Scientist: The target is a spore coat protein from Alicyclobacillaceae: MQSHMQQLSHKELGYMADSLTNESILIKECLTLAQQTQIPAVHQLGTELAERHMQHYTHLISVLEQHQQMAPTQPQ

The starting nanobody is: QVQLQESGGGLVQAGGSLRLSCAASGSISSFGVMGWYRQAPGKLRELVAAIFSNGNTIYADSVKGRFTISRDNAKNTVYLQMNSLKAEDTAVYYCNAQRYRGGRHYSYWGQGTQVTVSS

Computed backbone of the complex, before any changes:
Amino acid sequence: MQSHMQQLSHKELGYMADSLTNESILIKECLTLAQQTQIPAVHQLGTELAERHMQHYTHLISVLEQHQQMAPTQPQ
Amino acid sequence: QVQLQESGGGLVQAGGSLRLSCAASGSISSFGVMGWYRQAPGKLRELVAAIFSNGNTIYADSVKGRFTISRDNAKNTVYLQMNSLKAEDTAVYYCNAQRYRGGRHYSYWGQGTQVTVSS
């Protein structure tokens, strides 16, 4: 089924930008966990969680691109 | 399946520079994120840097200011410029690429390239 092709509303764009910022913060926090631990299971969990949040970030970008919006490019 | 091939590793003196390349067998524009991981002997694998399709980048604290990730979509290649190398940067470096398609996440890994920093 074809996805909805309408441009995102002003409010929806704000929510998407906030979501990208939140995912970026979580990626960085999970990397910190993985780097600071000496416990292999915790390192693996931190790495896997960071990768999961990178997947979420990628998904959010794909939604913005599908609706012809530019994703925010500011670093966090 | 997508193939990733790393190159550019080698032996370099501390303070020196290397540029790693990761060439993809297809278009990299379809990947939402590409990145570099490293694993040193006796240590756990760690993410070094990542670049997203929107241009955002993320770096491990240990490499900020010294390493720069970039990509060239025309050449289907991601680069890691490594400056001011230290002995602690000695590791095998792996390229990773991820994309989301059809409700599924895909992750691809290269075979790795050795970086050895001598003091």

Colleague: All structures and binding effects here are computational predictions, with no experimental measurements behind them.

Scientist: Numbering sequentially along each chain, what does the nanobody swap p.His105Arg do?

Colleague: Predicted binding is weaker. His105, in CDR3, rests against the target's Gln55, and with arginine there is no reliable bound structure. The long, charged chain may suit that spot less than a compact ring. The starting design remains our template, the best so far.

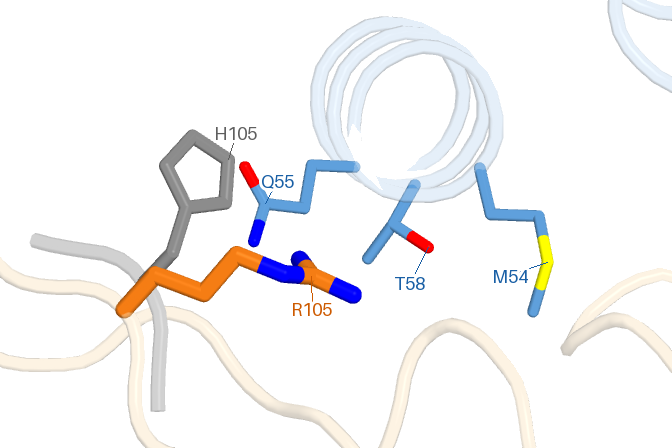
The p.His105Arg mutant laid onto the earlier pose near Met54, Gln55 and Thr58, with the old side chain gray, the new one orange and target residues blue. Dashes in these pictures mark polar contacts in a single prediction; some don't hold up in repeat predictions, and the text doesn't count them.

Scientist: What about p.Phe52Thr, in CDR2?

Colleague: It weakens predicted binding. Phe52 lies across the target's Ile27, Met54 and Tyr57, a largely hydrophobic patch. Small, polar threonine probably cannot cover it, and the mutant cannot be placed with confidence.

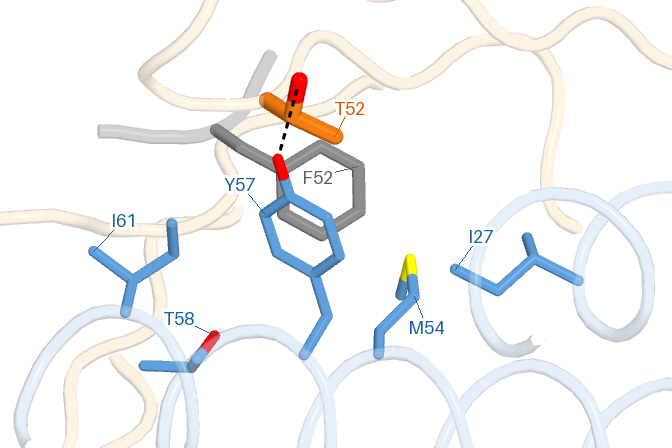
The p.Phe52Thr swap near target Ile27, Met54 and Tyr57.

Scientist: And p.Asn54Asp + p.Tyr100Glu?

Colleague: Predicted binding is stronger, so this becomes the template. In CDR2, Asp54 keeps asparagine's hydrogen bond to target Tyr57 and its contact with Ile61, and now packs against Tyr57 too. In CDR3, Glu100 still touches target His59 but gives up tyrosine's contact with Thr58. The binder's Asn56 also gains a hydrogen bond to Ser24. Carboxylates can partner both tyrosine and histidine, so either swap could be responsible.

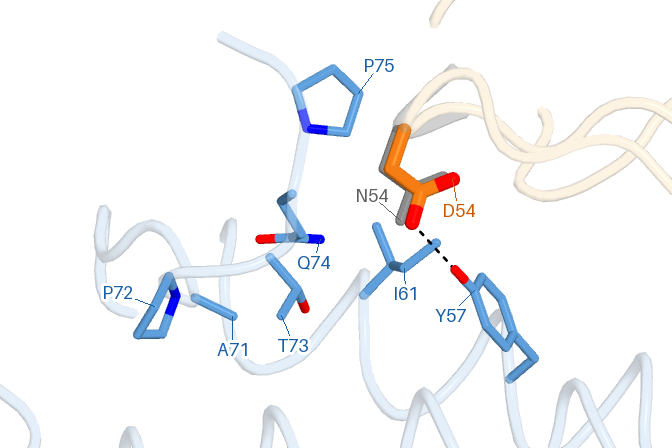
The p.Asn54Asp swap near target Tyr57 and Ile61.

Scientist: How does p.Asn56His + p.Gly102Asp compare with that?

Colleague: Its predicted binding is weaker. Asn56, in CDR2, hydrogen-bonds to target Ser24 and Tyr57, whereas histidine here only leans on Ser24. CDR3 position 102 has no lasting contact either way. The binder's Tyr37 and Asp54 lose their hydrogen bonds to Glu51 and Tyr57, and its Lys64 nears the like-charged target Lys28. Neither swap can be singled out.

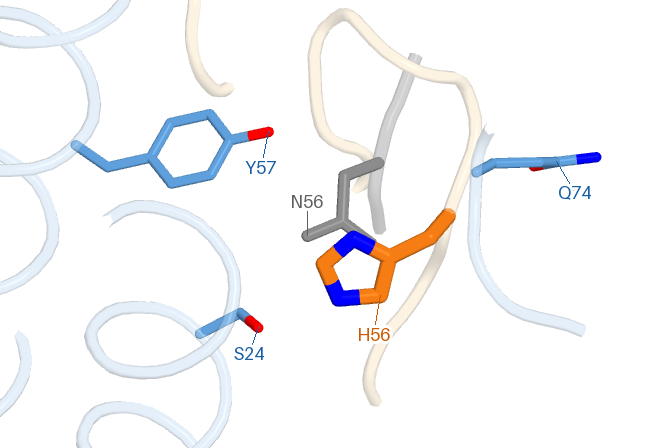
The p.Asn56His swap near target Ser24 and Tyr57.

Scientist: Suppose the acids trade places, as p.Asp54Glu + p.Glu100Asp?

Colleague: Binding is predicted to be weaker. Asp100 gains hydrogen bonds to target Thr58 and His59, but the longer Glu54, though still bonded to Tyr57, leaves Ile61. The binder's Phe52 also comes off Met54, its Ile58 comes off Ile27, and its Asn56 stops bonding to Tyr57. The new polar contacts apparently don't repay those losses.

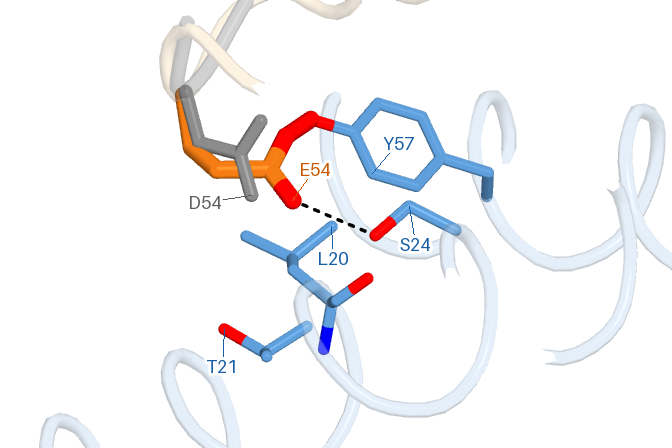
The p.Asp54Glu swap near target Ser24 and Tyr57, with the old binder laid onto the new pose.

Scientist: What happens with p.Gly32Ala + p.Asp54Asn?

Colleague: Predicted binding comes out weaker. Gly32, in CDR1, only grazes target Thr58, while alanine packs against Tyr57, Thr58 and Ile61. Asn54 still bonds to Tyr57 but loses Ile61. Meanwhile the binder's Tyr37 and Asn56 lose their bonds to Glu51 and Tyr57, and Phe52 leaves Met54. Filling one gap may unsettle the wider fit, though the lost charge could matter too.

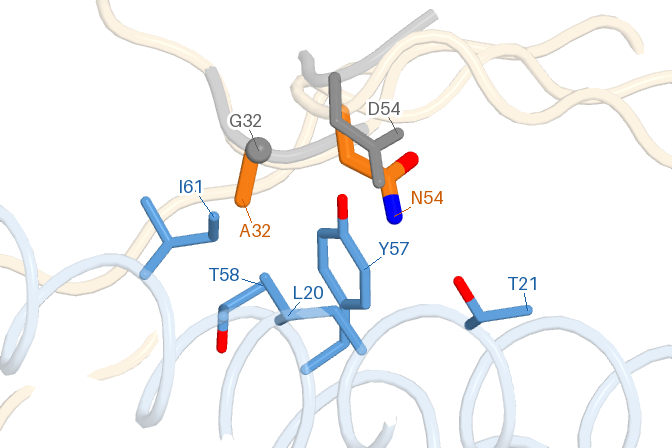
The p.Gly32Ala + p.Asp54Asn swaps near target Tyr57, Thr58 and Ile61, with the old binder laid onto the new pose.

Scientist: And p.Ala50Trp + p.Asp54Tyr?

Colleague: Predicted binding is much weaker, and no dependable complex emerges. In the template, CDR2's Ala50 just brushes target Met54, and Asp54 fits against Tyr57 and Ile61. Either large ring might crowd the interface.

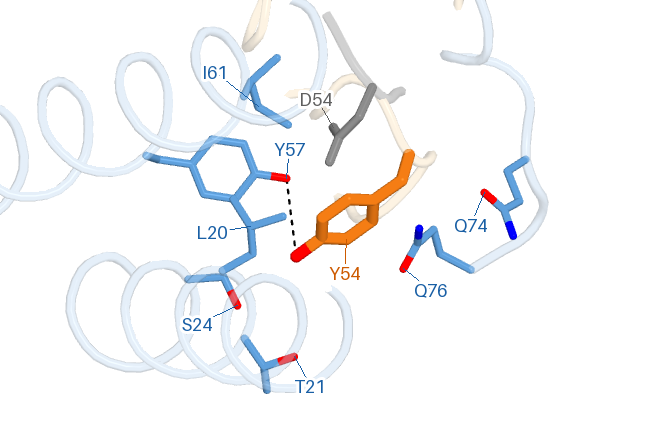
The p.Asp54Tyr swap near target Tyr57 and Ile61.

Scientist: How about p.Gly55Ile + p.Ile58Leu, both in CDR2?

Colleague: That also gives much weaker predicted binding, with the placement uncertain. The binder's Ile58 packs against target Ile27 and Lys28, and leucine branches differently. Gly55 has no stable target contact, but glycine permits backbone turns that isoleucine resists, so the loop's shape may suffer.

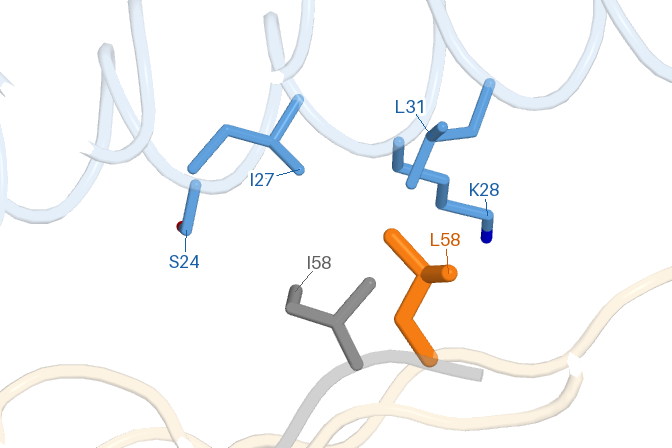
The p.Ile58Leu swap near target Ile27 and Lys28.

Scientist: What does p.Phe52Tyr do?

Colleague: It makes predicted binding much weaker, leaving no trustworthy bound arrangement. The template's Phe52 sits among target Ile27, Met54, Tyr57 and Thr58. Tyrosine adds only a hydroxyl, which suggests this site lacks the room or a polar partner for it.

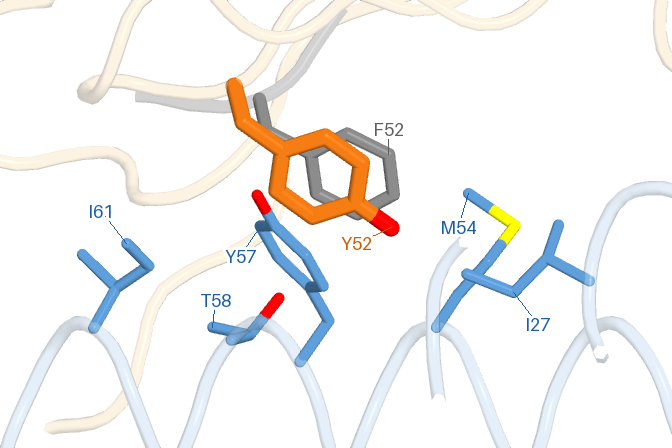
The p.Phe52Tyr swap near target Ile27, Met54, Tyr57 and Thr58.

Scientist: And p.Phe52Pro?

Colleague: Weaker binding is predicted. Of phenylalanine's target partners, proline keeps only Tyr57. The binder's framework also loses its hold on target Glu51, both Tyr37's hydrogen bond and Arg45's salt bridge. Proline probably covers too little surface, and it may distort the backbone.

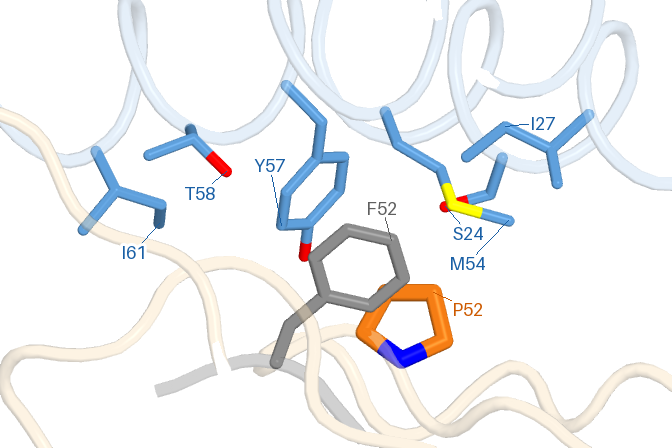
The p.Phe52Pro swap near target Ile27, Met54 and Tyr57.

Scientist: What about p.Phe52Val + p.Asp54Val?

Colleague: Predicted binding is weaker here too. Val52 reaches only target Tyr57, and Val54 holds that residue just through a backbone hydrogen bond. The binder's Asn56 loses its bonds to Ser24 and Tyr57, despite new framework contacts with target Gln35. Valine seems a poor substitute for a broad ring or a carboxylate, though their shares are unclear.

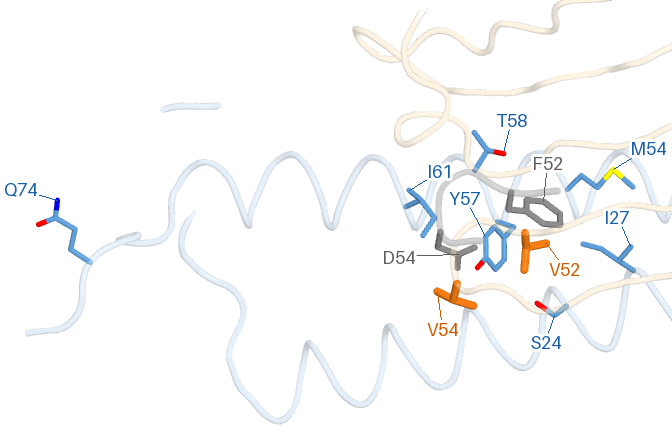
The p.Phe52Val + p.Asp54Val swaps near target Met54, Tyr57 and Ile61.

Scientist: How does p.Asp54Ile + p.Asn56Trp fare?

Colleague: The prediction is weaker binding, in a shifted pose. Ile54 packs on target Tyr57 and makes a backbone hydrogen bond to it, but leaves Ile61. Trp56 exchanges asparagine's hydrogen bonds for packing against Leu20, Thr21 and Ser24. The binder's Tyr37 and Asp61 lose bonds to Glu51 and Thr32, and Phe52 leaves Met54, so the new surface seems to come at the old one's expense.

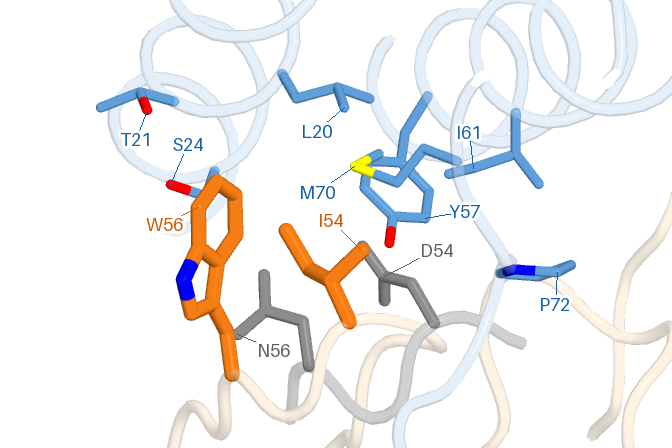
The p.Asp54Ile + p.Asn56Trp swaps near target Leu20, Thr21, Ser24 and Tyr57.

Scientist: And p.Asp54Lys + p.Gly55Tyr?

Colleague: Predicted binding is much weaker, with no credible pose to inspect. Lysine reverses the charge of the residue that bonds to target Tyr57, while tyrosine replaces a flexible glycine that has no regular target partner. Either could disrupt CDR2.

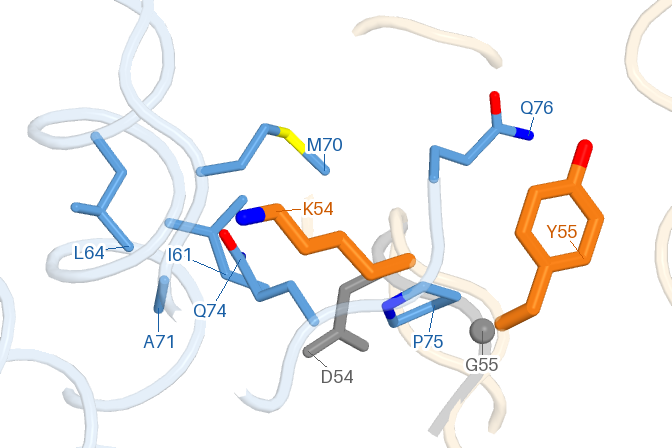
The p.Asp54Lys + p.Gly55Tyr mutant laid onto the earlier pose near target Ile61 and Leu64.

Scientist: What does p.Glu100Ser do by itself?

Colleague: It leaves predicted binding weaker. Glutamate lies against target His59, whereas serine only skims it and its neighbors. The binder's Phe52 and Asp54 also lose Met54 and Ile61, respectively. This single swap suggests that glutamate's reach, its charge or both are useful.

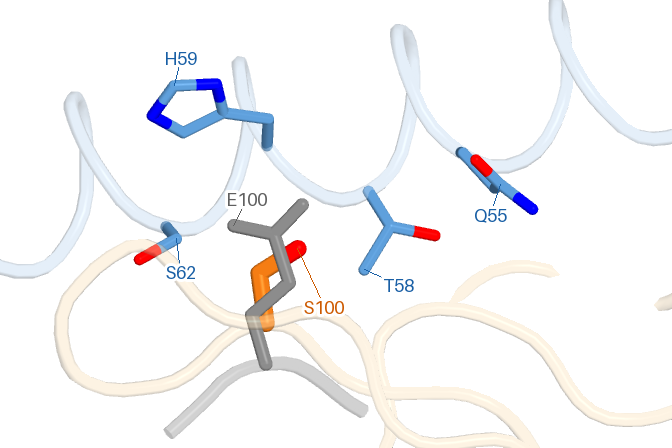
The p.Glu100Ser swap near target Gln55, Thr58, His59 and Ser62.

Scientist: And p.Ser53Thr + p.Ile58Asn?

Colleague: Together they give weaker predicted binding. In CDR2, Thr53 packs against target Ile61, which serine hardly reaches. But Asn58 keeps only Lys28 and loses Ile27, plausibly because an amide is a poor hydrophobic partner. The binder's Asn56 and Asp61 also lose hydrogen bonds to Ser24 and Thr32.

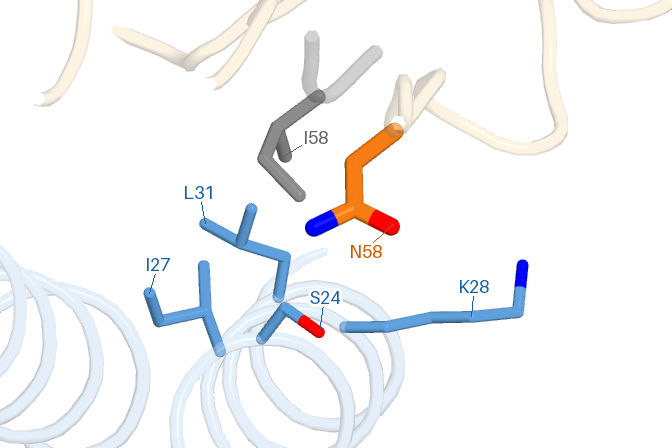
The p.Ile58Asn swap near target Ile27 and Lys28.

Scientist: What about p.Ala50Phe?

Colleague: Predicted binding is stronger, and this mutant is the new template. Alanine scarcely reaches target Met54, while phenylalanine packs against it, and methionine's flexible chain suits aromatic rings. The binder's Leu47 gains contact with Glu51, and its Ile58 with Met54. The ring appears to fill spare space. The earlier tryptophan came with another swap, so it doesn't establish a size limit.

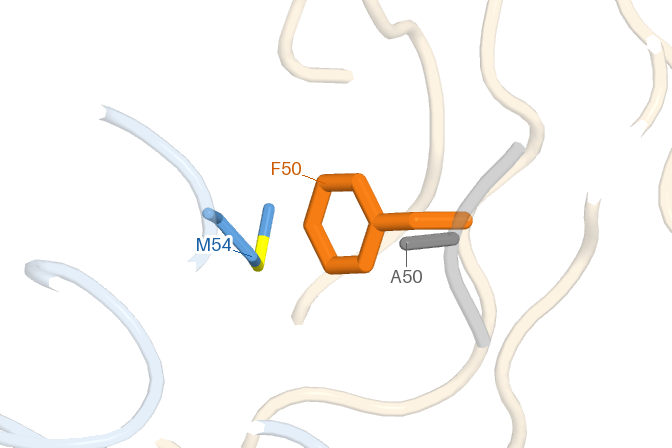
The p.Ala50Phe swap beside target Met54.

Scientist: On that template, what does p.Ser53Arg + p.Asn56His do?

Colleague: It strengthens predicted binding, and both swaps carry forward. Serine hardly touches target Glu65, but Arg53 reaches it and forms a salt bridge. His56 keeps the hydrogen bond to Ser24 and packs against Ser24 and Tyr57, though the bond to Tyr57 goes. The binder's Glu100 now hydrogen-bonds to His59, while its Ile58 leaves Met54. The salt bridge is a plausible cause, but it isn't isolated. His56 appeared earlier in a mutant with weaker predicted binding, so context seems to matter.

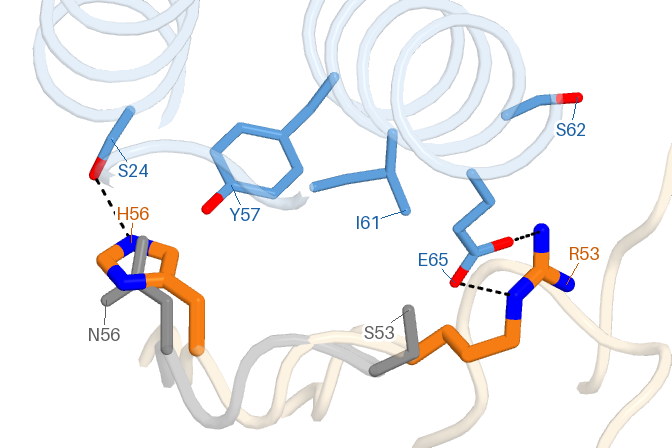
The p.Ser53Arg + p.Asn56His swaps near target Ser24, Tyr57 and Glu65.

Scientist: And p.Val33Trp + p.Asp54Leu?

Colleague: Much weaker binding is predicted. In CDR1, Trp33 keeps valine's contacts with target Met54 and Thr58 and adds Gln55. Leu54 touches Ile61 and Glu65 but loses Tyr57, hydrogen bond included, and the binder's His56 stops packing against Ser24. That lost bond or crowding by tryptophan could contribute, but the contacts don't fully explain so large a drop.

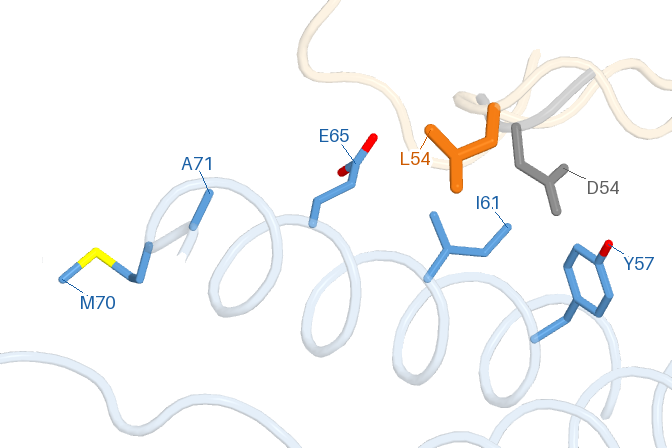
The p.Asp54Leu swap near target Tyr57, Ile61 and Glu65.

Scientist: Which design is best overall?

Colleague: The one carrying p.Ala50Phe + p.Ser53Arg + p.Asn54Asp + p.Asn56His + p.Tyr100Glu. Its predicted binding is much stronger than the starting design's, and its interface is modelled with confidence. Its sequence is: QVQLQESGGGLVQAGGSLRLSCAASGSISSFGVMGWYRQAPGKLRELVAFIFRDGHTIYADSVKGRFTISRDNAKNTVYLQMNSLKAEDTAVYYCNAQRERGGRHYSYWGQGTQVTVSS

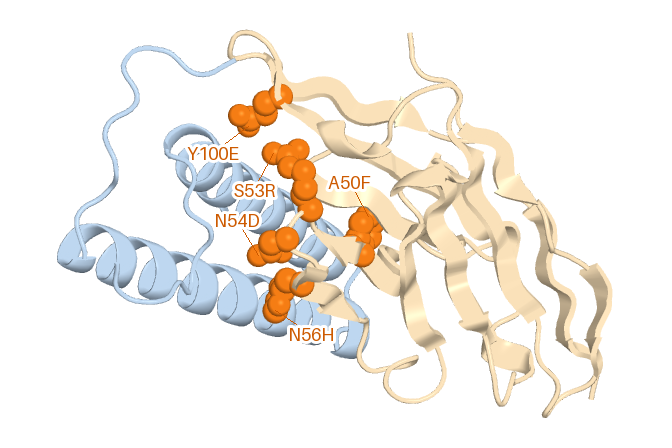
The whole final complex, with the target pale blue, the binder pale orange and side chains that differ from the start as orange spheres.

Scientist: So what does this target want from a binder?

Colleague: The predictions favor close hydrophobic cover of its helical surface around Met54 and Tyr57. Binder positions 50 and 52 do best with phenylalanine, supported by Val33 and Leu47, while Ile58 covers target Ile27 and Lys28.

Around that center, they favor matched polar partners: a short acid at binder position 54 for Tyr57, glutamate at 100 for His59, and, as a pair, arginine at 53 for Glu65 and histidine at 56 for Ser24. The binder's His105 stays against Gln55. Its framework contributes too, with Tyr37 bonding to Glu51, Leu44 and Arg45 meeting His43, and Asp61 bonding to Thr32 and Gln35.

They disfavor shrinking Phe52 or adding a hydroxyl to it, shortening Glu100 to serine, and putting arginine at 105. Every mutant replacing Asp54, Gly55 or Ile58 also has weaker predicted binding, though always alongside another swap. Above all, avoid gaining a local contact at the cost of the established ones on target Glu51, Met54 and Tyr57.